The target is a DinB family protein from Bacteroidota.

Target sequence: MTKNHFLSLYQYNTWANNTILNHLKQLPEGIIRSQVKSVFPSIFDTLMHVYIIDQGWYSVLTKAYRSDDYQTIKTTVDRLVSEVKDLELGDFTKKQQNLAINLETFIAGNDMGYMDTFSGVQMTYGDVVTHMVNHGTYHRGNVTAMLHQLGEKGVPTDYGVYLYYTSRQ

Starting minibinder sequence: MDFDAAFDAVMNARSEEQFLSRLLDIVHEALKAMGKEEEGGAYVLMLATMPPEEMERQLAELVEAGKRGRRRRARRTGES

Co-folded model of the target and the binder:
């Protein structure tokens, strides 16, 4: 088999993120920043959390900074949060889509079996990709729960729905 | 750094900005106290990705290890 399983898995994650972001764009203005009683105080805070963590993994995977360079990491995270926290949904969506392109490019161009050490834990690149997709899936579930608390409908983003739609194209 | 106060501050963060900033600080200081600050960046990412209850447990263990490391460093420095 020459198919890159981890690229296909991350492409699911990209589809799921686009699906939920497109759904949110159709909802009443302000809904994504409405306060809820959940793990995060709003839908937007949840989306931002996942985006920032995925940016962090991308930077570590590409060696954009060393994992032991606390000051560079802190400055980068502070700047990234500052740039994102007040964005309109459309601009946030563009940043999310650009990150997805970068991660898919990395996954396509690198050996996912490559083993590296991340904070004393040996993980393959494939393990990190799987971790990011699972994390994204977990928090899309949280967003759906928040939508229901706010009286809005969710949108299906499960892997089986993705497979159904992509098998018909 | 008062590790117990910093731990409580992470758990009571009201925004992603506060959470990540406080998490970065406490992880850095705990690992520094243990002589392992070179491990910090990915450690924060791993903690931040965990479900909240597991992140809390892992961070509490790291804090206790940091307290032990700080006591060891204080004794070693005082003997030098």
């Amino acid at each position: 088999m020459t198919k890159n399983h981890f690229l296909s898995l991350y492409q699911y994650n990209t589809w799921a993120n686009n699906t939920i972001l497109n759904h949110l764009k159709q909802l009443p203005e302000g809904i994504i920043r409405s306060q809820v009683k959940s793990v995060f105080p709003s839908i937007f805070d949840t989306l931002m959390h996942v985006y920032i963590i995925d940016q962090g993994w991308y930077s570590v995977l590409t060696k954009a900074y060393r994992s032991d360079d606390y000051q560079t990491i802190k400055t980068t995270v502070d700047r990234l949060v500052s740039e994102v926290k007040d964005l309109e949904l459309g601009d946030f969506t563009k940043k999310q889509q650009n990150l997805a392109i970068n991660l898919e490019t990395f996954i396509a161009g690198n050996d996912m079996g490559y083993m590296d050490t991340f904070s004393g834990v040996q993980m393959t690149y494939g393990d990190v990709v799987t971790h990011m997709v699972n994390h994204g899936t977990y928090h899309r579930g949280n967003v759906t729960a928040m939508l229901h608390q706010l009286g809005e409908k969710g949108v299906p983003t499960d892997y089986g729905v993705y497979l159904y739609y992509t098998s018909r194209q | 750094m008062d590790f117990d106060a910093a731990f409580d501050a992470v758990m009571n963060a009201r925004s992603e900005e506060q959470f990540l900033s406080r998490l970065l600080d406490i992880v850095h200081e705990a690992l520094k106290a243990m002589g392992k600050e070179e491990e910090g960046g990915a450690y924060v990412l791993m903690l931040a990705t965990m479900p909240p209850e597991e992140m809390e447990r892992q961070l509490a263990e790291l804090v206790e290890a940091g307290k032990r490391g700080r006591r060891r460093r204080a004794r070693r420095t005082g003997e030098s």

All structures and effects on binding described here are computed rather than measured, and reflect how a structure prediction model judges the interface.

## Step 1: E38->K

E38->K, in the binder's third helix, is predicted to be neutral. Glutamate rests against target D68, and lysine keeps that contact while adding a backbone hydrogen bond to target S67. Reversing the charge beside an aspartate brings no clear gain, which suggests that charge matters little here. The starting design remains the baseline.

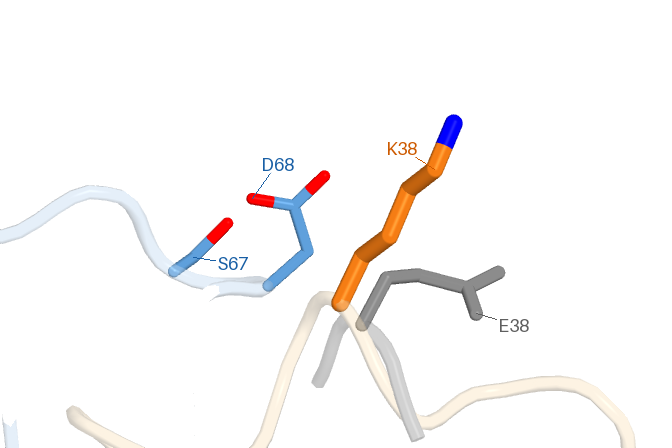
E38->K near target S67 and D68, with the old side chain in gray, the new one in orange and target residues in blue. The close-ups each come from a single predicted structure, whose polar contacts are dashed; the description keeps to bonds found in a majority of the models.

## Step 2: L45->M

With L45->M, also in helix 3, the binder is predicted to bind much more weakly. Leucine sits against target I53, G56 and W57, whereas the methionine variant cannot be placed reliably on the target. Both side chains are hydrophobic, so this patch may need leucine's compact, branched shape.

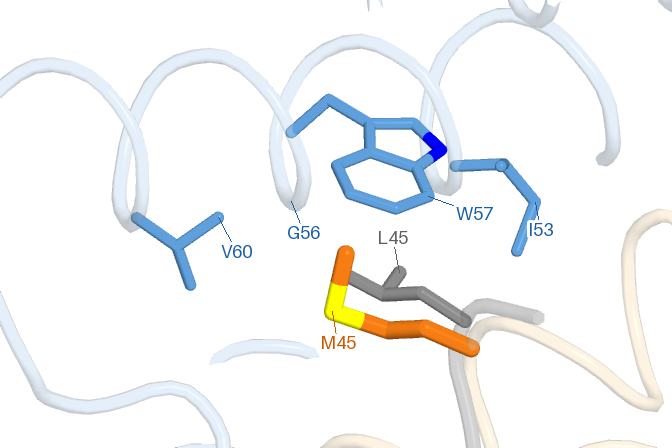
L45->M beside target I53, G56, W57 and V60.

## Step 3: L24->A

L24->A, in binder helix 2, is expected to reduce affinity. Leucine lies against target K74 and V77, and the alanine variant has no dependable bound model. A lone methyl group is probably too short to cover the valine and the hydrocarbon stem of the lysine.

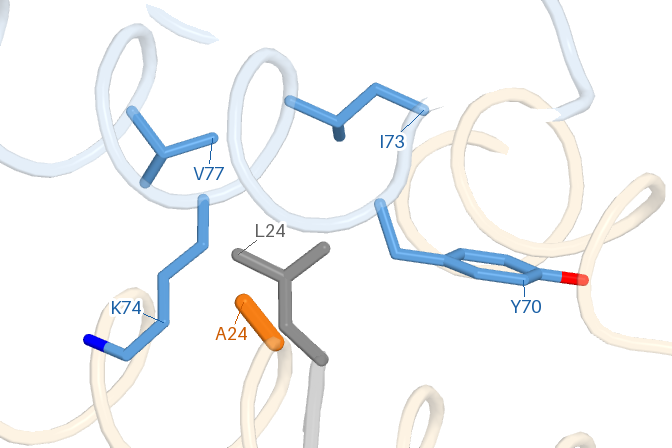
L24->A with target Y70, I73, K74 and V77.

## Step 4: L24->T

L24->T is predicted to diminish binding. The variant's placement is uncertain, so only the original contacts offer clues. Threonine is branched, but it is shorter and more polar than leucine and plausibly covers target K74 and V77 less well.

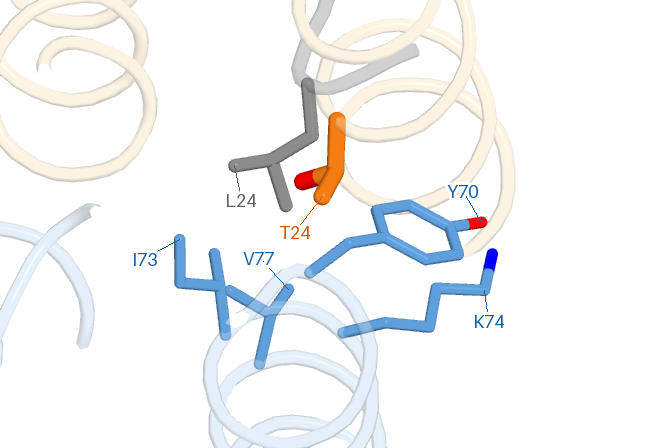
L24->T with target Y70, I73, K74 and V77.

## Step 5: E16->D

E16->D, in binder helix 2, is predicted to be deleterious. Glutamate touches target M48 and H49 and hydrogen bonds to the histidine. Aspartate keeps the charge but is one methylene shorter, so reach may be the problem, although the modelled complex is too uncertain to show this.

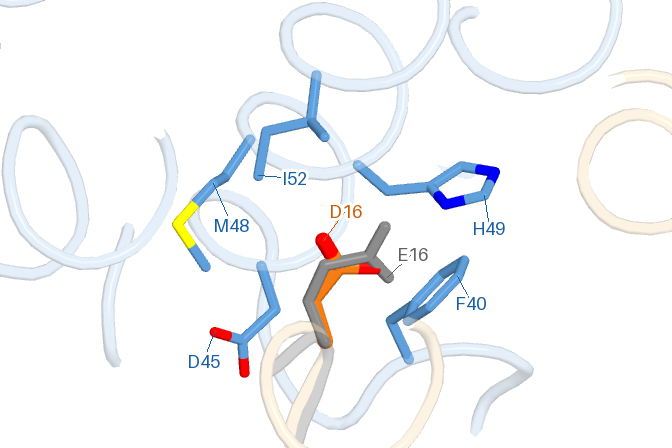
E16->D near target F40, D45, M48, H49 and I52.

## Step 6: L24->Q

The L24->Q variant is predicted to bind more weakly. No trustworthy bound arrangement emerges. Glutamine has the length that alanine and threonine lack, but ends in a polar amide. Together, these substitutions suggest that the surface at target K74 and V77 favors both bulk and hydrophobicity.

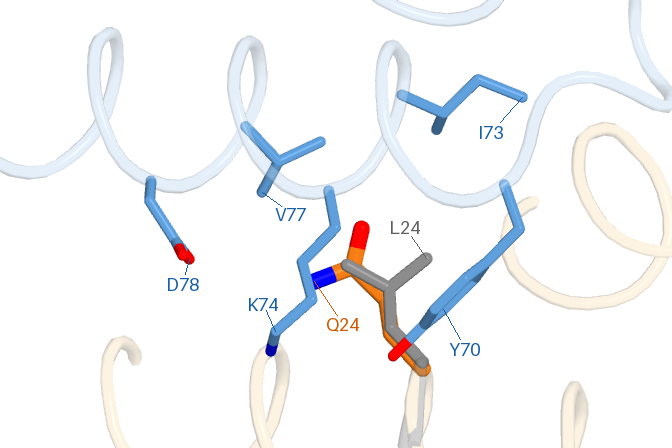
L24->Q beside target Y70, I73, K74, V77 and D78.

## Step 7: D25->S/L45->K

D25->S/L45->K is expected to reduce affinity sharply. In the baseline, D25 on binder helix 2 hydrogen bonds to target Y70 and forms a salt bridge with target K74, while binder L45 covers the nonpolar patch around target W57. Serine cannot form that salt bridge, and lysine would be costly to bury. Either could be responsible, since the mutations come together and the variant has no reliable placement. The starting design is still the baseline.

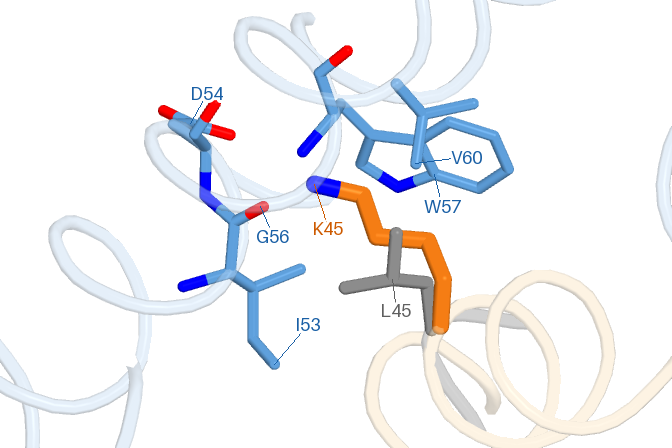
L45->K laid onto the earlier design's pose, with target I53, D54, G56, W57 and V60.

## Step 8: G41->L/T49->N

G41->L/T49->N, both in binder helix 3, is predicted to leave binding about the same. Glycine's backbone hydrogen bond with target S67 gives way to leucine contacts with target V60, Y65 and I73. Asparagine stays against target H131 and H135, as threonine does, and adds hydrogen bonds to both. Elsewhere, binder L24 loses touch with target K74. Gains and costs may cancel, but the mutations cannot be judged separately, and the pair is not carried forward.

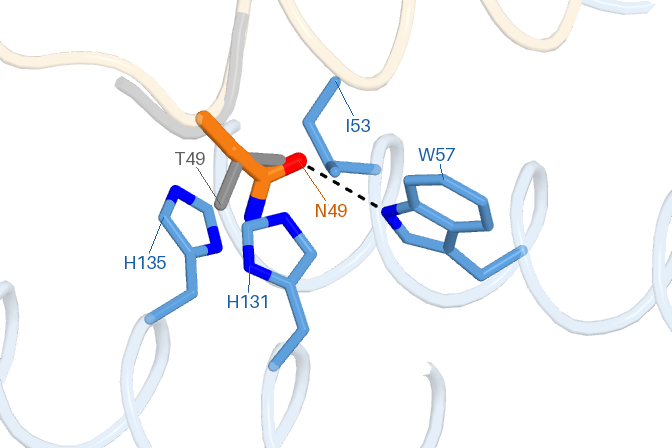
T49->N with target I53, W57, H131 and H135.

## Step 9: T49->S

T49->S is predicted to boost binding. Where threonine simply leans on target H131 and H135, serine hydrogen bonds to H131 and still touches H135. Dropping the methyl group may let the hydroxyl turn toward the histidine. Nearby, binder A42 gains contact with target W57, and binder G41 loses its backbone bond to target S67. This variant becomes the baseline.

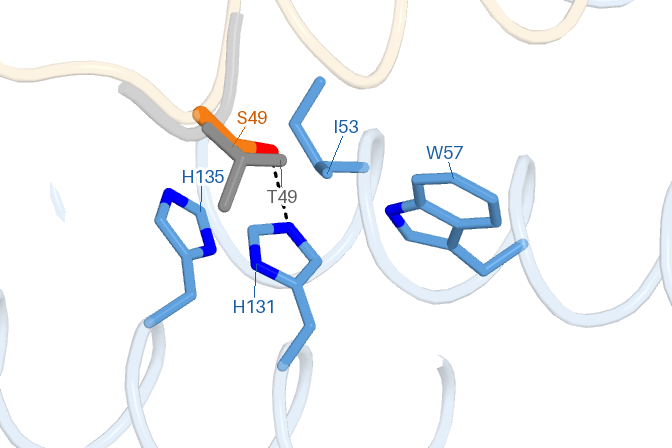
T49->S with target I53, W57, H131 and H135.

## Step 10: E38->H

E38->H is expected to leave affinity essentially unchanged. Histidine reproduces what glutamate does in the current baseline, touching target D68 and making a backbone hydrogen bond to target S67. As with lysine earlier, side chain identity seems to matter little, and E38 stays.

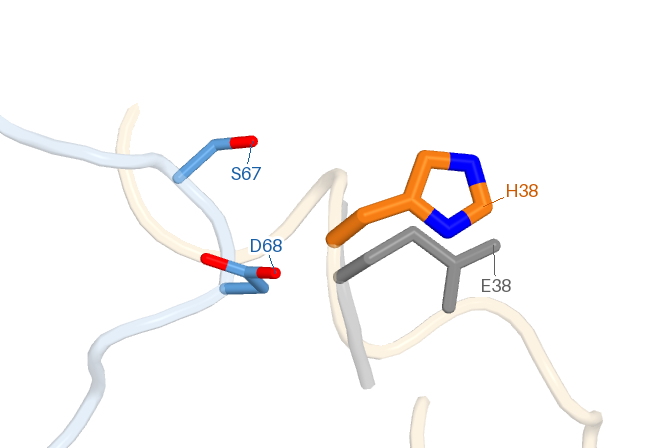
E38->H beside target S67 and D68.

## Step 11: E16->D

E16->D, now in the binder carrying S49, is again predicted to diminish binding. Aspartate keeps the hydrogen bond to target H49 but touches target F40 in place of M48, and binder A42 loses its contact with target W57. The hydrogen bond alone appears insufficient, and glutamate's reach toward M48 may be part of its value.

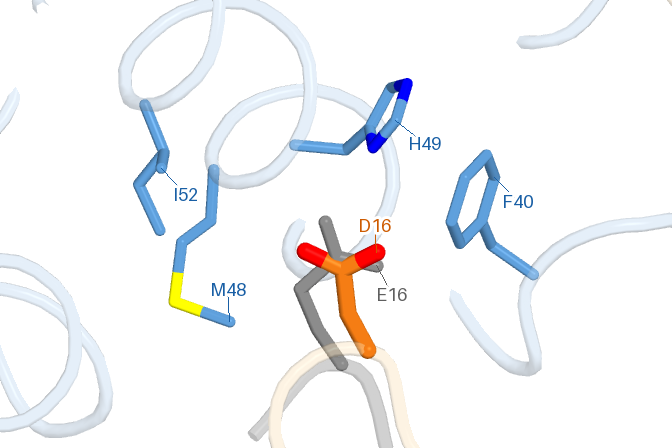
E16->D among target F40, M48, H49 and I52.

## Step 12: S21->Y/Y43->N

S21->Y/Y43->N is predicted to be deleterious. On binder helix 2, S21 hydrogen bonds to target K74, whereas tyrosine touches and bonds to target D78. On helix 3, N43 hydrogen bonds to target S119 but lacks the packing and backbone bond of Y43. Binder E39 also loses its backbone bond to S119, and binder A42 leaves target W57, although binder S49 gains packing against target H131. Losing the link to K74 may matter, but neither mutation is isolated, and neither is kept.

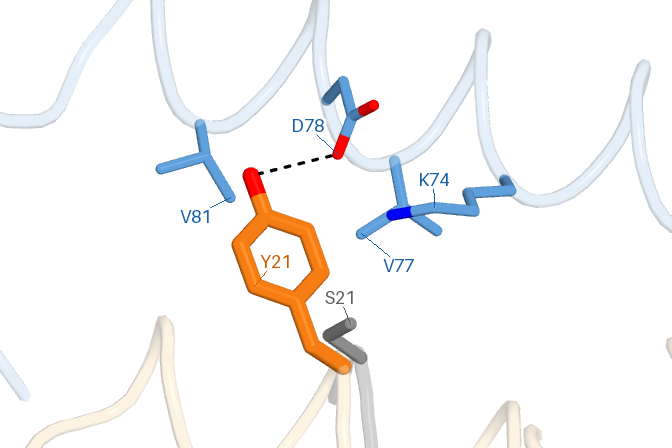
S21->Y near target K74, V77, D78 and V81.

## Step 13: Y43->T

With Y43->T, the binder is predicted to bind more tightly. Threonine hydrogen bonds to target S119, replacing tyrosine's packing and backbone bond there. Binder A42 shifts from target W57 to S119, while binder E39 loses its contacts with that serine. A small hydroxyl side chain may suit this target loop, but asparagine makes a similar bond in step 12, so the contacts do not fully explain the gain. T43 joins S49 in the baseline.

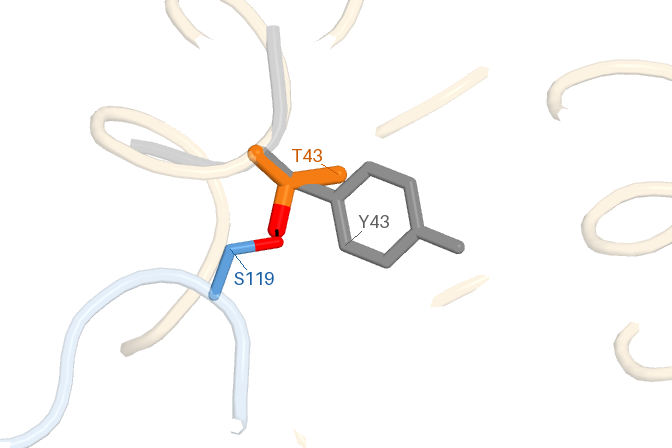
Y43->T beside target S119.

## Step 14: G41->L/A42->T

G41->L/A42->T is expected to enhance affinity. Binder G41 has no persistent target contact in the baseline, whereas leucine reaches target V60, Y65 and I73. Binder A42 touches target F118 and S119; threonine keeps F118, adds V60 and hydrogen bonds to S119. Binder E39 returns to S119, and both it and binder T43 make backbone bonds there.

Leucine plausibly fills an empty hydrophobic patch, while threonine offers a methyl group to nonpolar neighbors and a hydroxyl to the loop. Since L41 also appears in the neutral pair of step 8 and T42 is not tested alone, the credit belongs to the combination. Both enter the baseline.

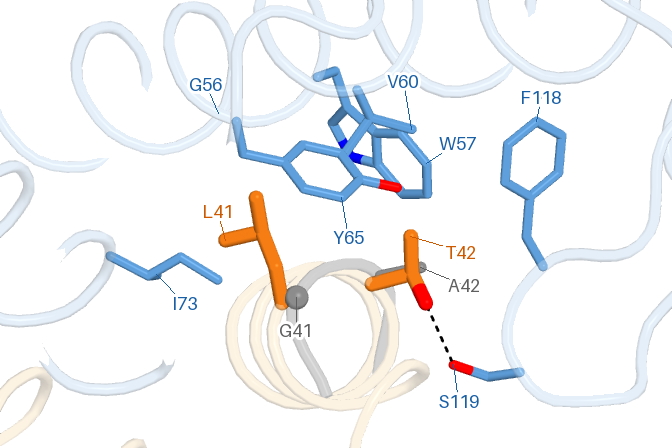
G41->L/A42->T with target G56, W57, V60, Y65, I73, F118 and S119.

## Step 15: L45->F/P52->V

L45->F/P52->V is predicted to diminish binding greatly. Phenylalanine meets the same target residues as leucine: I53, G56 and W57. In binder helix 4, valine fails to hold proline's contact with target V39. Binder E39, T42 and T43 also lose hydrogen bonds to target S119, though T42 now rests against it. The larger ring may push helix 3 out of position, but removing the proline could also contribute. The baseline stands.

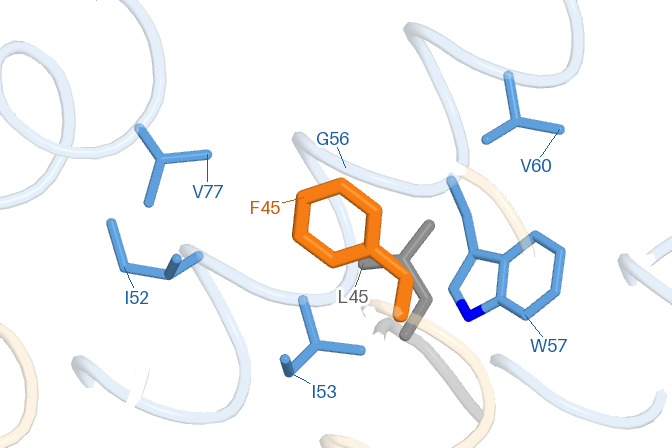
L45->F against target I52, I53, G56, W57, V60 and V77.

## Step 16: E16->F

E16->F is predicted to be neutral. Phenylalanine gives up the hydrogen bond to target H49 but still touches target M48 and H49, and extends to I52. Binder E17, D25 and M46 gain contacts with target K85, Y70 and V121, respectively, while binder A48 loses its backbone bond to H49. Added nonpolar contact may offset the lost hydrogen bonds, consistent with reach mattering more than charge at this position. E16 is retained.

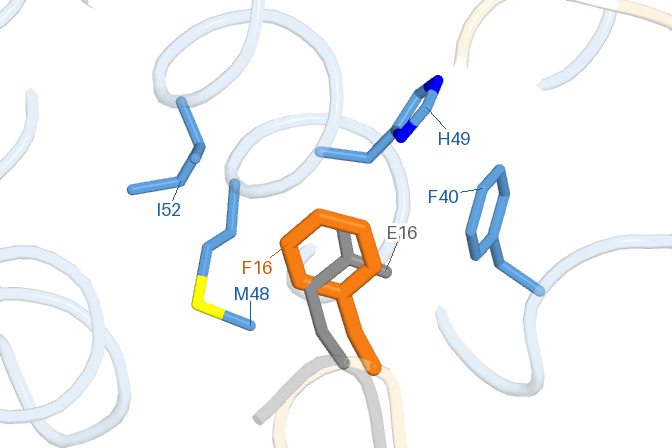
E16->F among target F40, M48, H49 and I52.

## The final design

The best design overall is the baseline from step 14. It carries G41->L/A42->T/Y43->T/T49->S and is predicted to bind much more tightly than the start, with a confidently modelled interface.

Final sequence: MDFDAAFDAVMNARSEEQFLSRLLDIVHEALKAMGKEEEGLTTVLMLASMPPEEMERQLAELVEAGKRGRRRRARRTGES

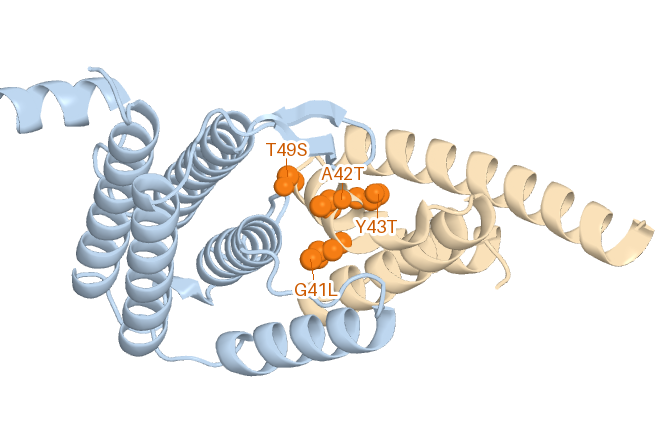
The final complex, with the target in pale blue, the binder in pale orange and side chains that differ from the start as orange spheres.

## What this target wants

The predictions favor a hydrophobic center built on binder helices 2 and 3, with L24 against target K74 and V77, and L45 against target I53, G56 and W57. They also favor extending it with the binder pair L41 and T42, which covers target V60, Y65, I73 and F118.

Around this center, small hydroxyl side chains do well: binder T42 and T43 at target S119, and binder S49 at target H131. Binder position 16 appears to need enough length to reach target M48, which glutamate and phenylalanine both provide, while position 38 tolerates either charge. The final model also retains polar links from binder S21 and D25 to target K74 and from binder E17 to target K85, though none is tested alone.

The predictions argue against small or polar replacements for binder L24, methionine at 45 and aspartate at 16. Lysine and phenylalanine at 45 also look risky, as does tyrosine at 21, although each is seen only alongside another mutation.